The target is a VapC-like toxin from Pontimonas, possibly one domain of the full protein. Its site is a mostly helical surface that mixes charged and hydrophobic side chains, and the binder is a 118-residue nanobody. All structures and binding effects described here are computed, not measured.

Target sequence: MRIVVEASVVVEAWINDSPLASQCRDILSSSECCVPDLVFSEVGHVFRTQERLRGVDLTHQFESFTSSPWSEYHVSEYASIAWPLRHDITFYDACYVGLALALEIPLVTLDRKLAGVATRYCEIVIPGE

Starting nanobody: QVKLEESGGGLVQAGGSLRLSCAASGSTSGLSDMGWFRQAPGKEREFVADIIFRLGYKYYADSVKGRFTIYRDNYKNTVYLQMNSLKPEDTAVYYCNAHEDSTNTEYWGQGTQVTVSS

Structure prediction before any mutation:
Amino acid sequence: MRIVVEASVVVEAWINDSPLASQCRDILSSSECCVPDLVFSEVGHVFRTQERLRGVDLTHQFESFTSSPWSEYHVSEYASIAWPLRHDITFYDACYVGLALALEIPLVTLDRKLAGVATRYCEIVIPGE
Amino acid sequence: QVKLEESGGGLVQAGGSLRLSCAASGSTSGLSDMGWFRQAPGKEREFVADIIFRLGYKYYADSVKGRFTIYRDNYKNTVYLQMNSLKPEDTAVYYCNAHEDSTNTEYWGQGTQVTVSS
Repeated sequence: MRIVVEASVVVEAWINDSPLASQCRDILSSSECCVPDLVFSEVGHVFRTQERLRGVDLTHQFESFTSSPWSEYHVSEYASIAWPLRHDITFYDACYVGLALALEIPLVTLDRKLAGVATRYCEIVIPGE
Repeated sequence: QVKLEESGGGLVQAGGSLRLSCAASGSTSGLSDMGWFRQAPGKEREFVADIIFRLGYKYYADSVKGRFTIYRDNYKNTVYLQMNSLKPEDTAVYYCNAHEDSTNTEYWGQGTQVTVSS
């Protein structure tokens, strides 16, 4: 099964120890995970914030994340599909939704606001639901 | 310069609720996240909750997960902490924290006391 993975799912899977985090890891390990290239910047920003807030070193987690077998896509490759969404959702979110549209596969996210808007464009999976 | 002003602290019985507010003023357009830390007497300051503005992503310490909710007023530079099912262990001074990522600068409020009686 191929899925598009939104940053919130990655963050939960890599830095939290919870039943939800376990469900996120199960979905990721059982799927081919497609991501727009911006996911690395977004997850990196979150990990850096977590280091500051909790006084921890997340170097190992970040290296593990970037070493995982992601199917990466450049936003420029599907920009014509993402760009029309810019007035319905943020363009950052459009990069995920546009990829899901382009590949005709589900978008997996924990962001309920995004999920509520994006259902008109693509199939949505919310881990733990 | 960014100034953070907390409000909403007080005395409440166990099982009760409080809502803390943190208003940011000054040059706030560069803030990347805001959140809450707390410090009980004789203990080190500990993380409570944070919201990252661009992603809307919320984080909670395990000790408060499910009881506390952080949220932002999109029209104001104000972040709220809704604290439900309060326990005596939640008694602390609560500090608002904000971070400006481009300059790696942290801002702290003066703190607001929360006291939970049994």

Numbering is sequential along each chain and follows no antibody scheme. The site includes target A7, S8, V11, E42, H45, V46, R48, T49, Q50, R52, L53, R54 and Y92. The starting nanobody, which is the first working design, meets it with all three CDRs and with framework F37 and F47. Substitutions always refer to the binder.

Step 1 makes D101T and E106R in CDR3, and predicted binding is much weaker. Binder D101 had formed a salt bridge with target R48, and E106 another with target R52. The variant has no reliable pose, plausibly because one acid is removed and the other becomes a positive charge facing arginine.

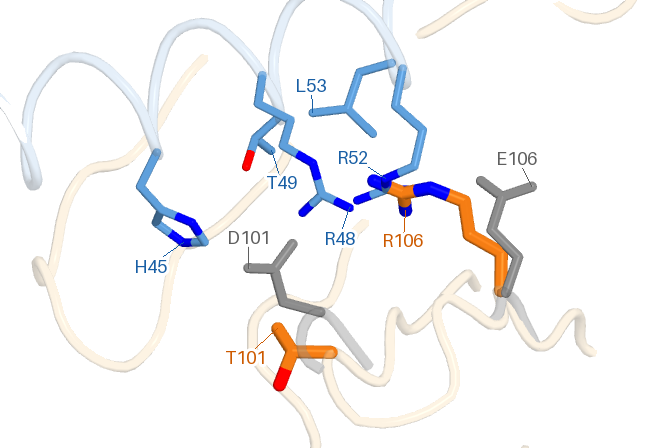
D101T and E106R, overlaid on the earlier pose near target H45, R48 and R52, with old side chains gray, new ones orange and target residues blue. Each close-up shows one of several predicted models, with close polar atoms joined by dashes; some don't hold up in repeat predictions, and the text doesn't count them.

Step 2 combines D33P in CDR1 with D101L, for a large predicted loss. The two aspartates had paired with target R52 and R48, respectively. Neither proline nor leucine can replace that charge, and the complex cannot be modelled with confidence.

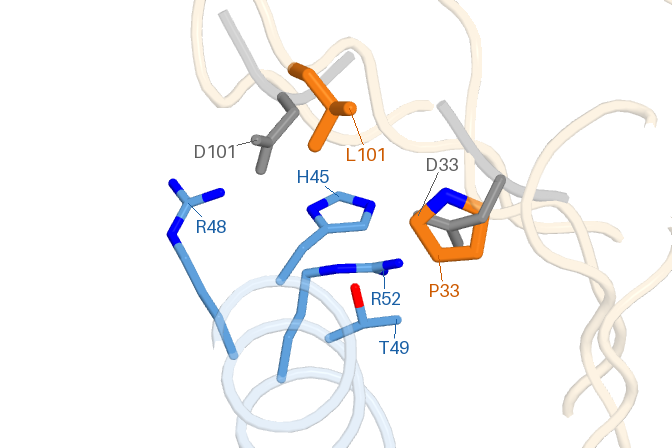
D33P and D101L, overlaid on the earlier pose near target R48 and R52.

With Y57F in CDR2 and H99F in CDR3, step 3 is far superior by the score and becomes the working design. Binder Y57 lay against target V11 and V46; F57 lies against A7, S8 and V46, a largely nonpolar patch that may suit a ring without a hydroxyl. F99 rests on target R52 as histidine did, perhaps offering a better face for cation–π stacking. The backbone of binder Y60 gains a hydrogen bond to target R54, while D101 loses its packing on H45. The two substitutions cannot be credited separately.

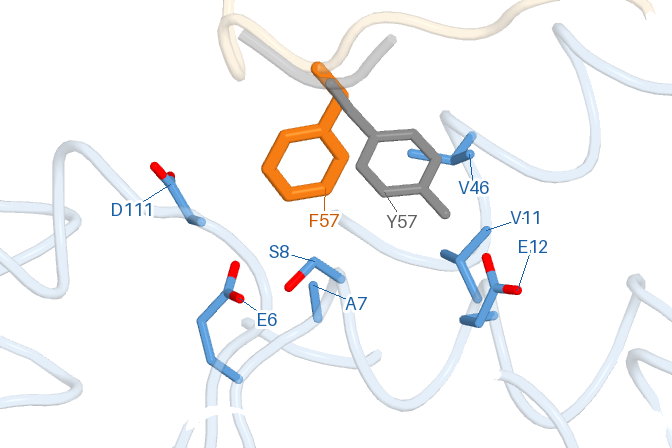
Y57F beside target A7, S8, V11 and V46.

Step 4 introduces S32G and D33N in CDR1 and L55N in CDR2; predicted affinity falls sharply. Binder S32 only grazed target H45, but D33 paired with R52 and L55 leaned on E42. No dependable pose emerges, and neutralizing the aspartate is one possible cause.

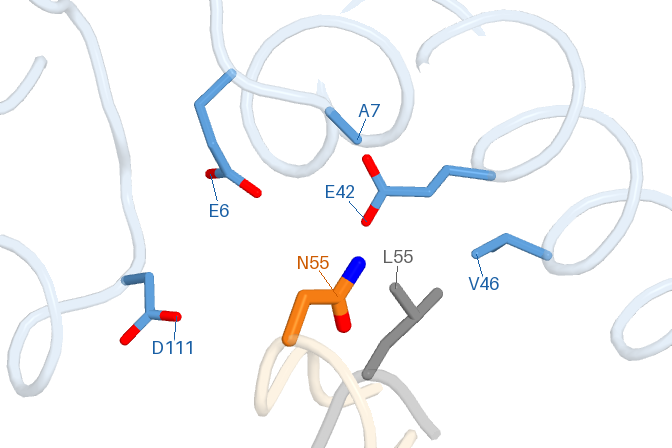
L55N near target A7, E42 and V46.

In step 5, L55F and F57Y bring a large predicted loss. Binder F55 adds target H45 to its contact with E42, while Y57 keeps S8 and V46 but leaves A7. Binder Y59 shifts from target V11 and V46 toward R54, and binder R54 loses its salt bridge to E42. The restored hydroxyl may unsettle CDR2, though the larger side chain at 55 could contribute.

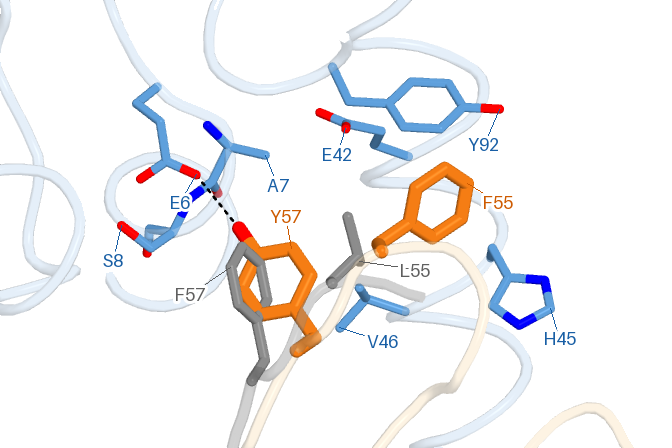
L55F and F57Y among target A7, S8, E42, H45 and V46.

Step 6, comprising R54A, F99H and E106D, is far inferior by the score. Binder R54 had paired with target E42 and packed against Y92, whereas alanine scarcely reaches Y92. H99 and D106 both still engage target R52, but binder F47 and Y60 lose hold of target R54. Reduced cover on Y92 and the loss of phenylalanine are both plausible costs.

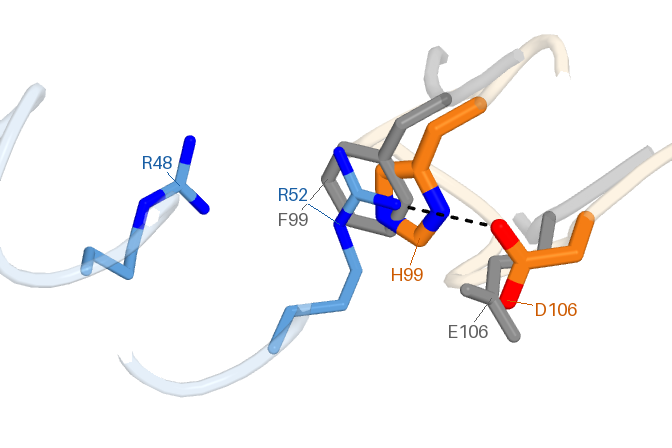
F99H and E106D beside target R48 and R52.

Step 7 pairs F99Y with D101N, and predicted binding is far weaker. Binder F99 had rested on target R52 and D101 had paired with R48; the variant cannot be placed reliably. Asparagine keeps the shape of aspartate without its charge, which suggests that charge matters here, although the new tyrosine hydroxyl may also interfere.

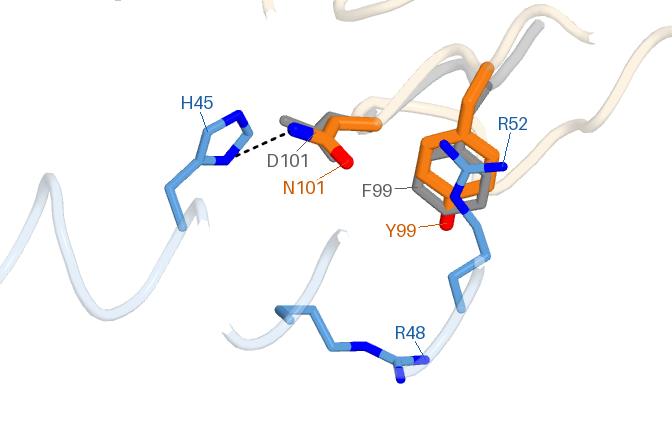
F99Y and D101N near target H45, R48 and R52.

For step 8, with I52R, F57Y and N104T, predicted affinity drops steeply. Binder I52 had covered target V46 and T49, F57 the neighboring patch, and N104 in CDR3 had hydrogen-bonded to R48. The pose is now uncertain. A long, charged arginine is probably a poor match for the small side chains that isoleucine covered.

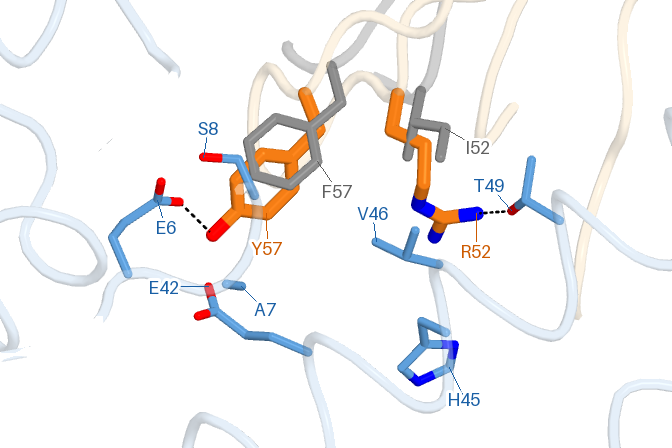
I52R and F57Y near target A7, S8, V46 and T49.

D101E and E106V make up step 9, a large predicted loss. Binder E101 keeps the salt bridge to target R48 and adds a hydrogen bond to H45, while V106 gives up the salt bridge to R52 and hardly contacts it. Losing an acid beside that arginine may outweigh the new bond, or the longer glutamate may strain the loop.

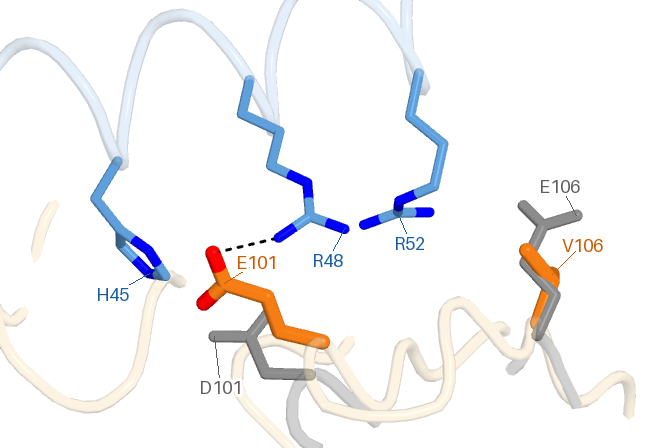
D101E and E106V beside target H45, R48 and R52.

Step 10 makes I52G in CDR2 and N97Y in CDR3, and the result is far inferior by the score. Glycine leaves target V46 and T49 without their isoleucine partner, and binder Y97 trades a hydrogen bond to target R52 for packing against L53. Binder F47 and Y60 also let go of target R54, and F57 of S8, suggesting a wider loosening.

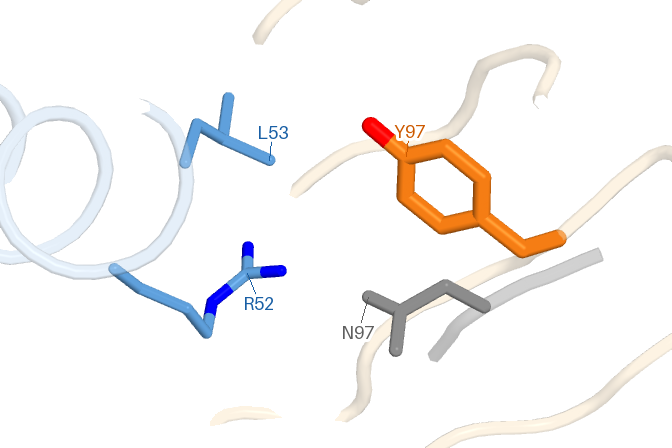
N97Y beside target R52 and L53.

Predicted binding is weaker in step 11, which introduces D33Y and E106Q. Both salt bridges to target R52 disappear: binder Y33 lies against T49 and L53 instead, and Q106 makes no lasting contact. Binder D50 gains a hydrogen bond to target Q50, and L55 and F57 change partners. The new contacts apparently do not repay the lost charge pairing.

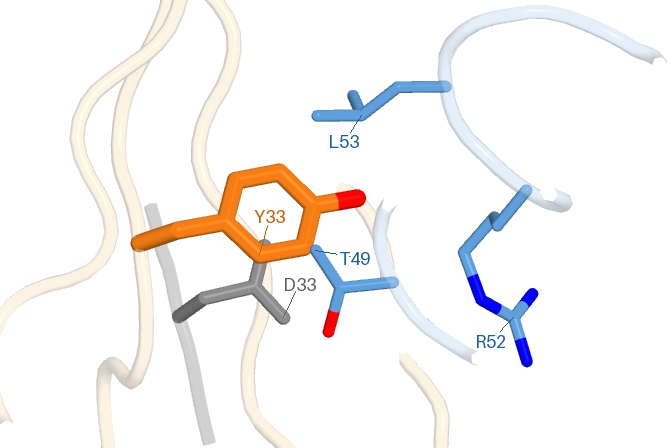
D33Y beside target T49, R52 and L53.

Step 12 brings together D50V, I52N and N104R, and predicted affinity falls a long way. The original residues contacted target L53, the V46–T49 surface and R48, respectively, and no trustworthy pose remains. Asparagine puts a polar group over a valine, and the new arginine may repel target R48.

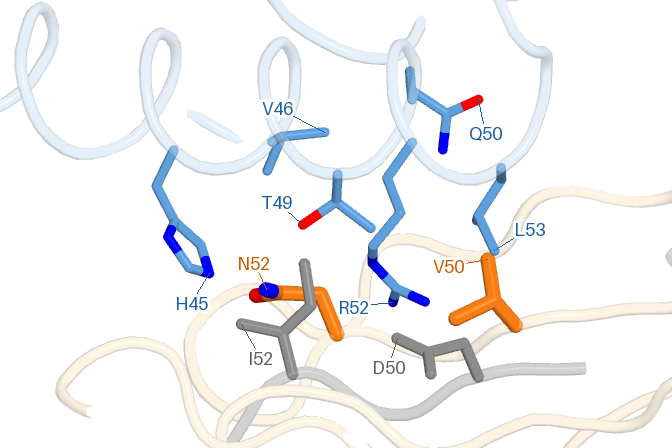
D50V and I52N near target V46, T49, Q50 and L53.

With D50N, F99A and E106L, step 13 gives a large predicted loss. Binder N50 still meets target L53, but A99 only brushes R52, and L106 touches that arginine without a salt bridge. The links from binder R54 to target E42 and from binder Y60 to target R54 also go. Stripping both a ring and an acid from around target R52 is a likely contributor.

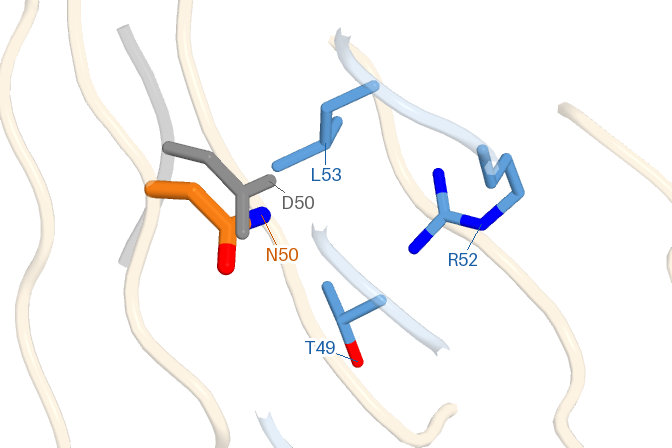
D50N beside target T49, R52 and L53.

Step 14, Y59S in CDR2 with N97Q, yields a predicted gain and becomes the working design. Binder Y59 had packed against target V11, V46 and Q50; serine hydrogen-bonds to Q50 instead. F57 exchanges target A7 for V11, possibly using the vacated space, and I52 reaches H45. Q97 preserves the hydrogen bond to target R52. The salt bridges from binder R54 to target E42 and from binder E106 to target R52 both disappear, so neither seems essential.

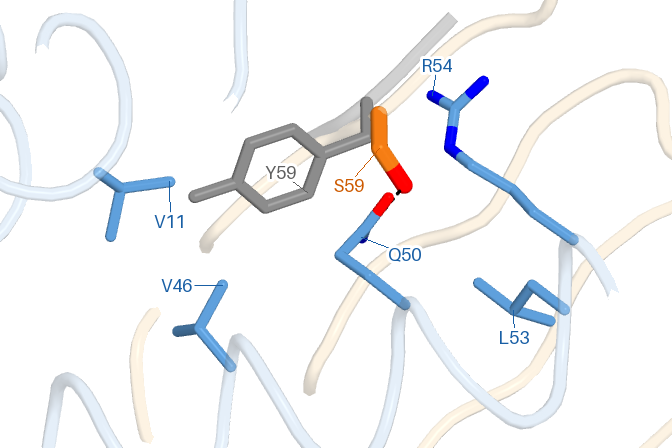
Y59S near target V11, V46, Q50 and R54.

In step 15, R54I, L55Y and K58I make predicted binding stronger, and all three are kept. Binder I54 packs against target Y92 as arginine did. Y55 extends the leucine's contact with E42 to H45 and Y92, and F57 regains A7. Position 58 has no persistent target contact before or after. Broader aromatic packing may help, but phenylalanine at 55 was part of a loss in step 5, so a ring alone does not explain the result.

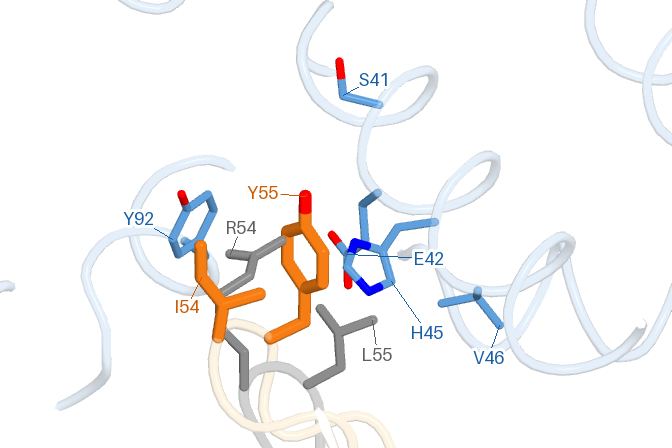
R54I and L55Y beside target E42, H45 and Y92.

This design is the best overall. It carries R54I, L55Y, Y57F, K58I, Y59S, N97Q and H99F, is far superior to the start by the score, and has a confidently modelled interface.

Final nanobody: QVKLEESGGGLVQAGGSLRLSCAASGSTSGLSDMGWFRQAPGKEREFVADIIFIYGFISYADSVKGRFTIYRDNYKNTVYLQMNSLKPEDTAVYYCQAFEDSTNTEYWGQGTQVTVSS

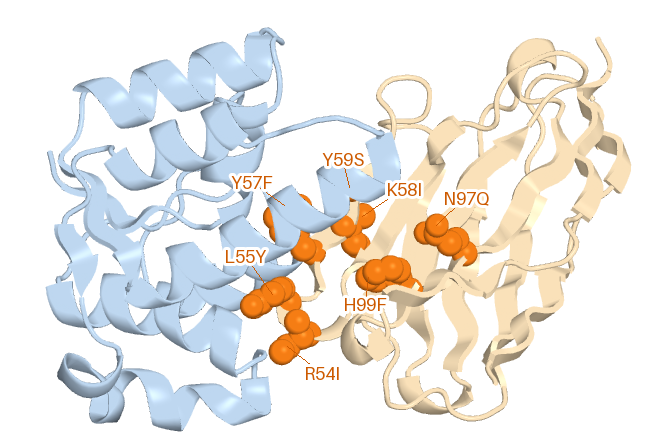
The final complex, with the target pale blue, the binder pale orange and side chains that differ from the start as orange spheres.

Because every step changes several residues, preferences at single positions are inferences. The predictions favor a binder that meets the target's R48 and R52 with complementary groups: aspartate at 101 for R48, and for R52 an aspartate at 33, an amide at 97 and phenylalanine at 99. They also favor close, largely hydrophobic packing from CDR2, with I52 over target H45, V46 and T49, F57 over A7, S8, V11 and V46, and I54 and Y55 against Y92. A small serine at 59 suits target Q50, while binder F37, F47 and D50 enclose target L53 and the Y60 backbone holds target R54.

The changes to avoid, on these predictions, are replacing D33 or D101, putting glycine or a polar residue at 52, returning to tyrosine at 57, giving up F99, and placing positive charge beside the target's R48 and R52. Every variant that alters D50, N104 or E106 also fares worse, although the E106 salt bridge itself is absent from the best design.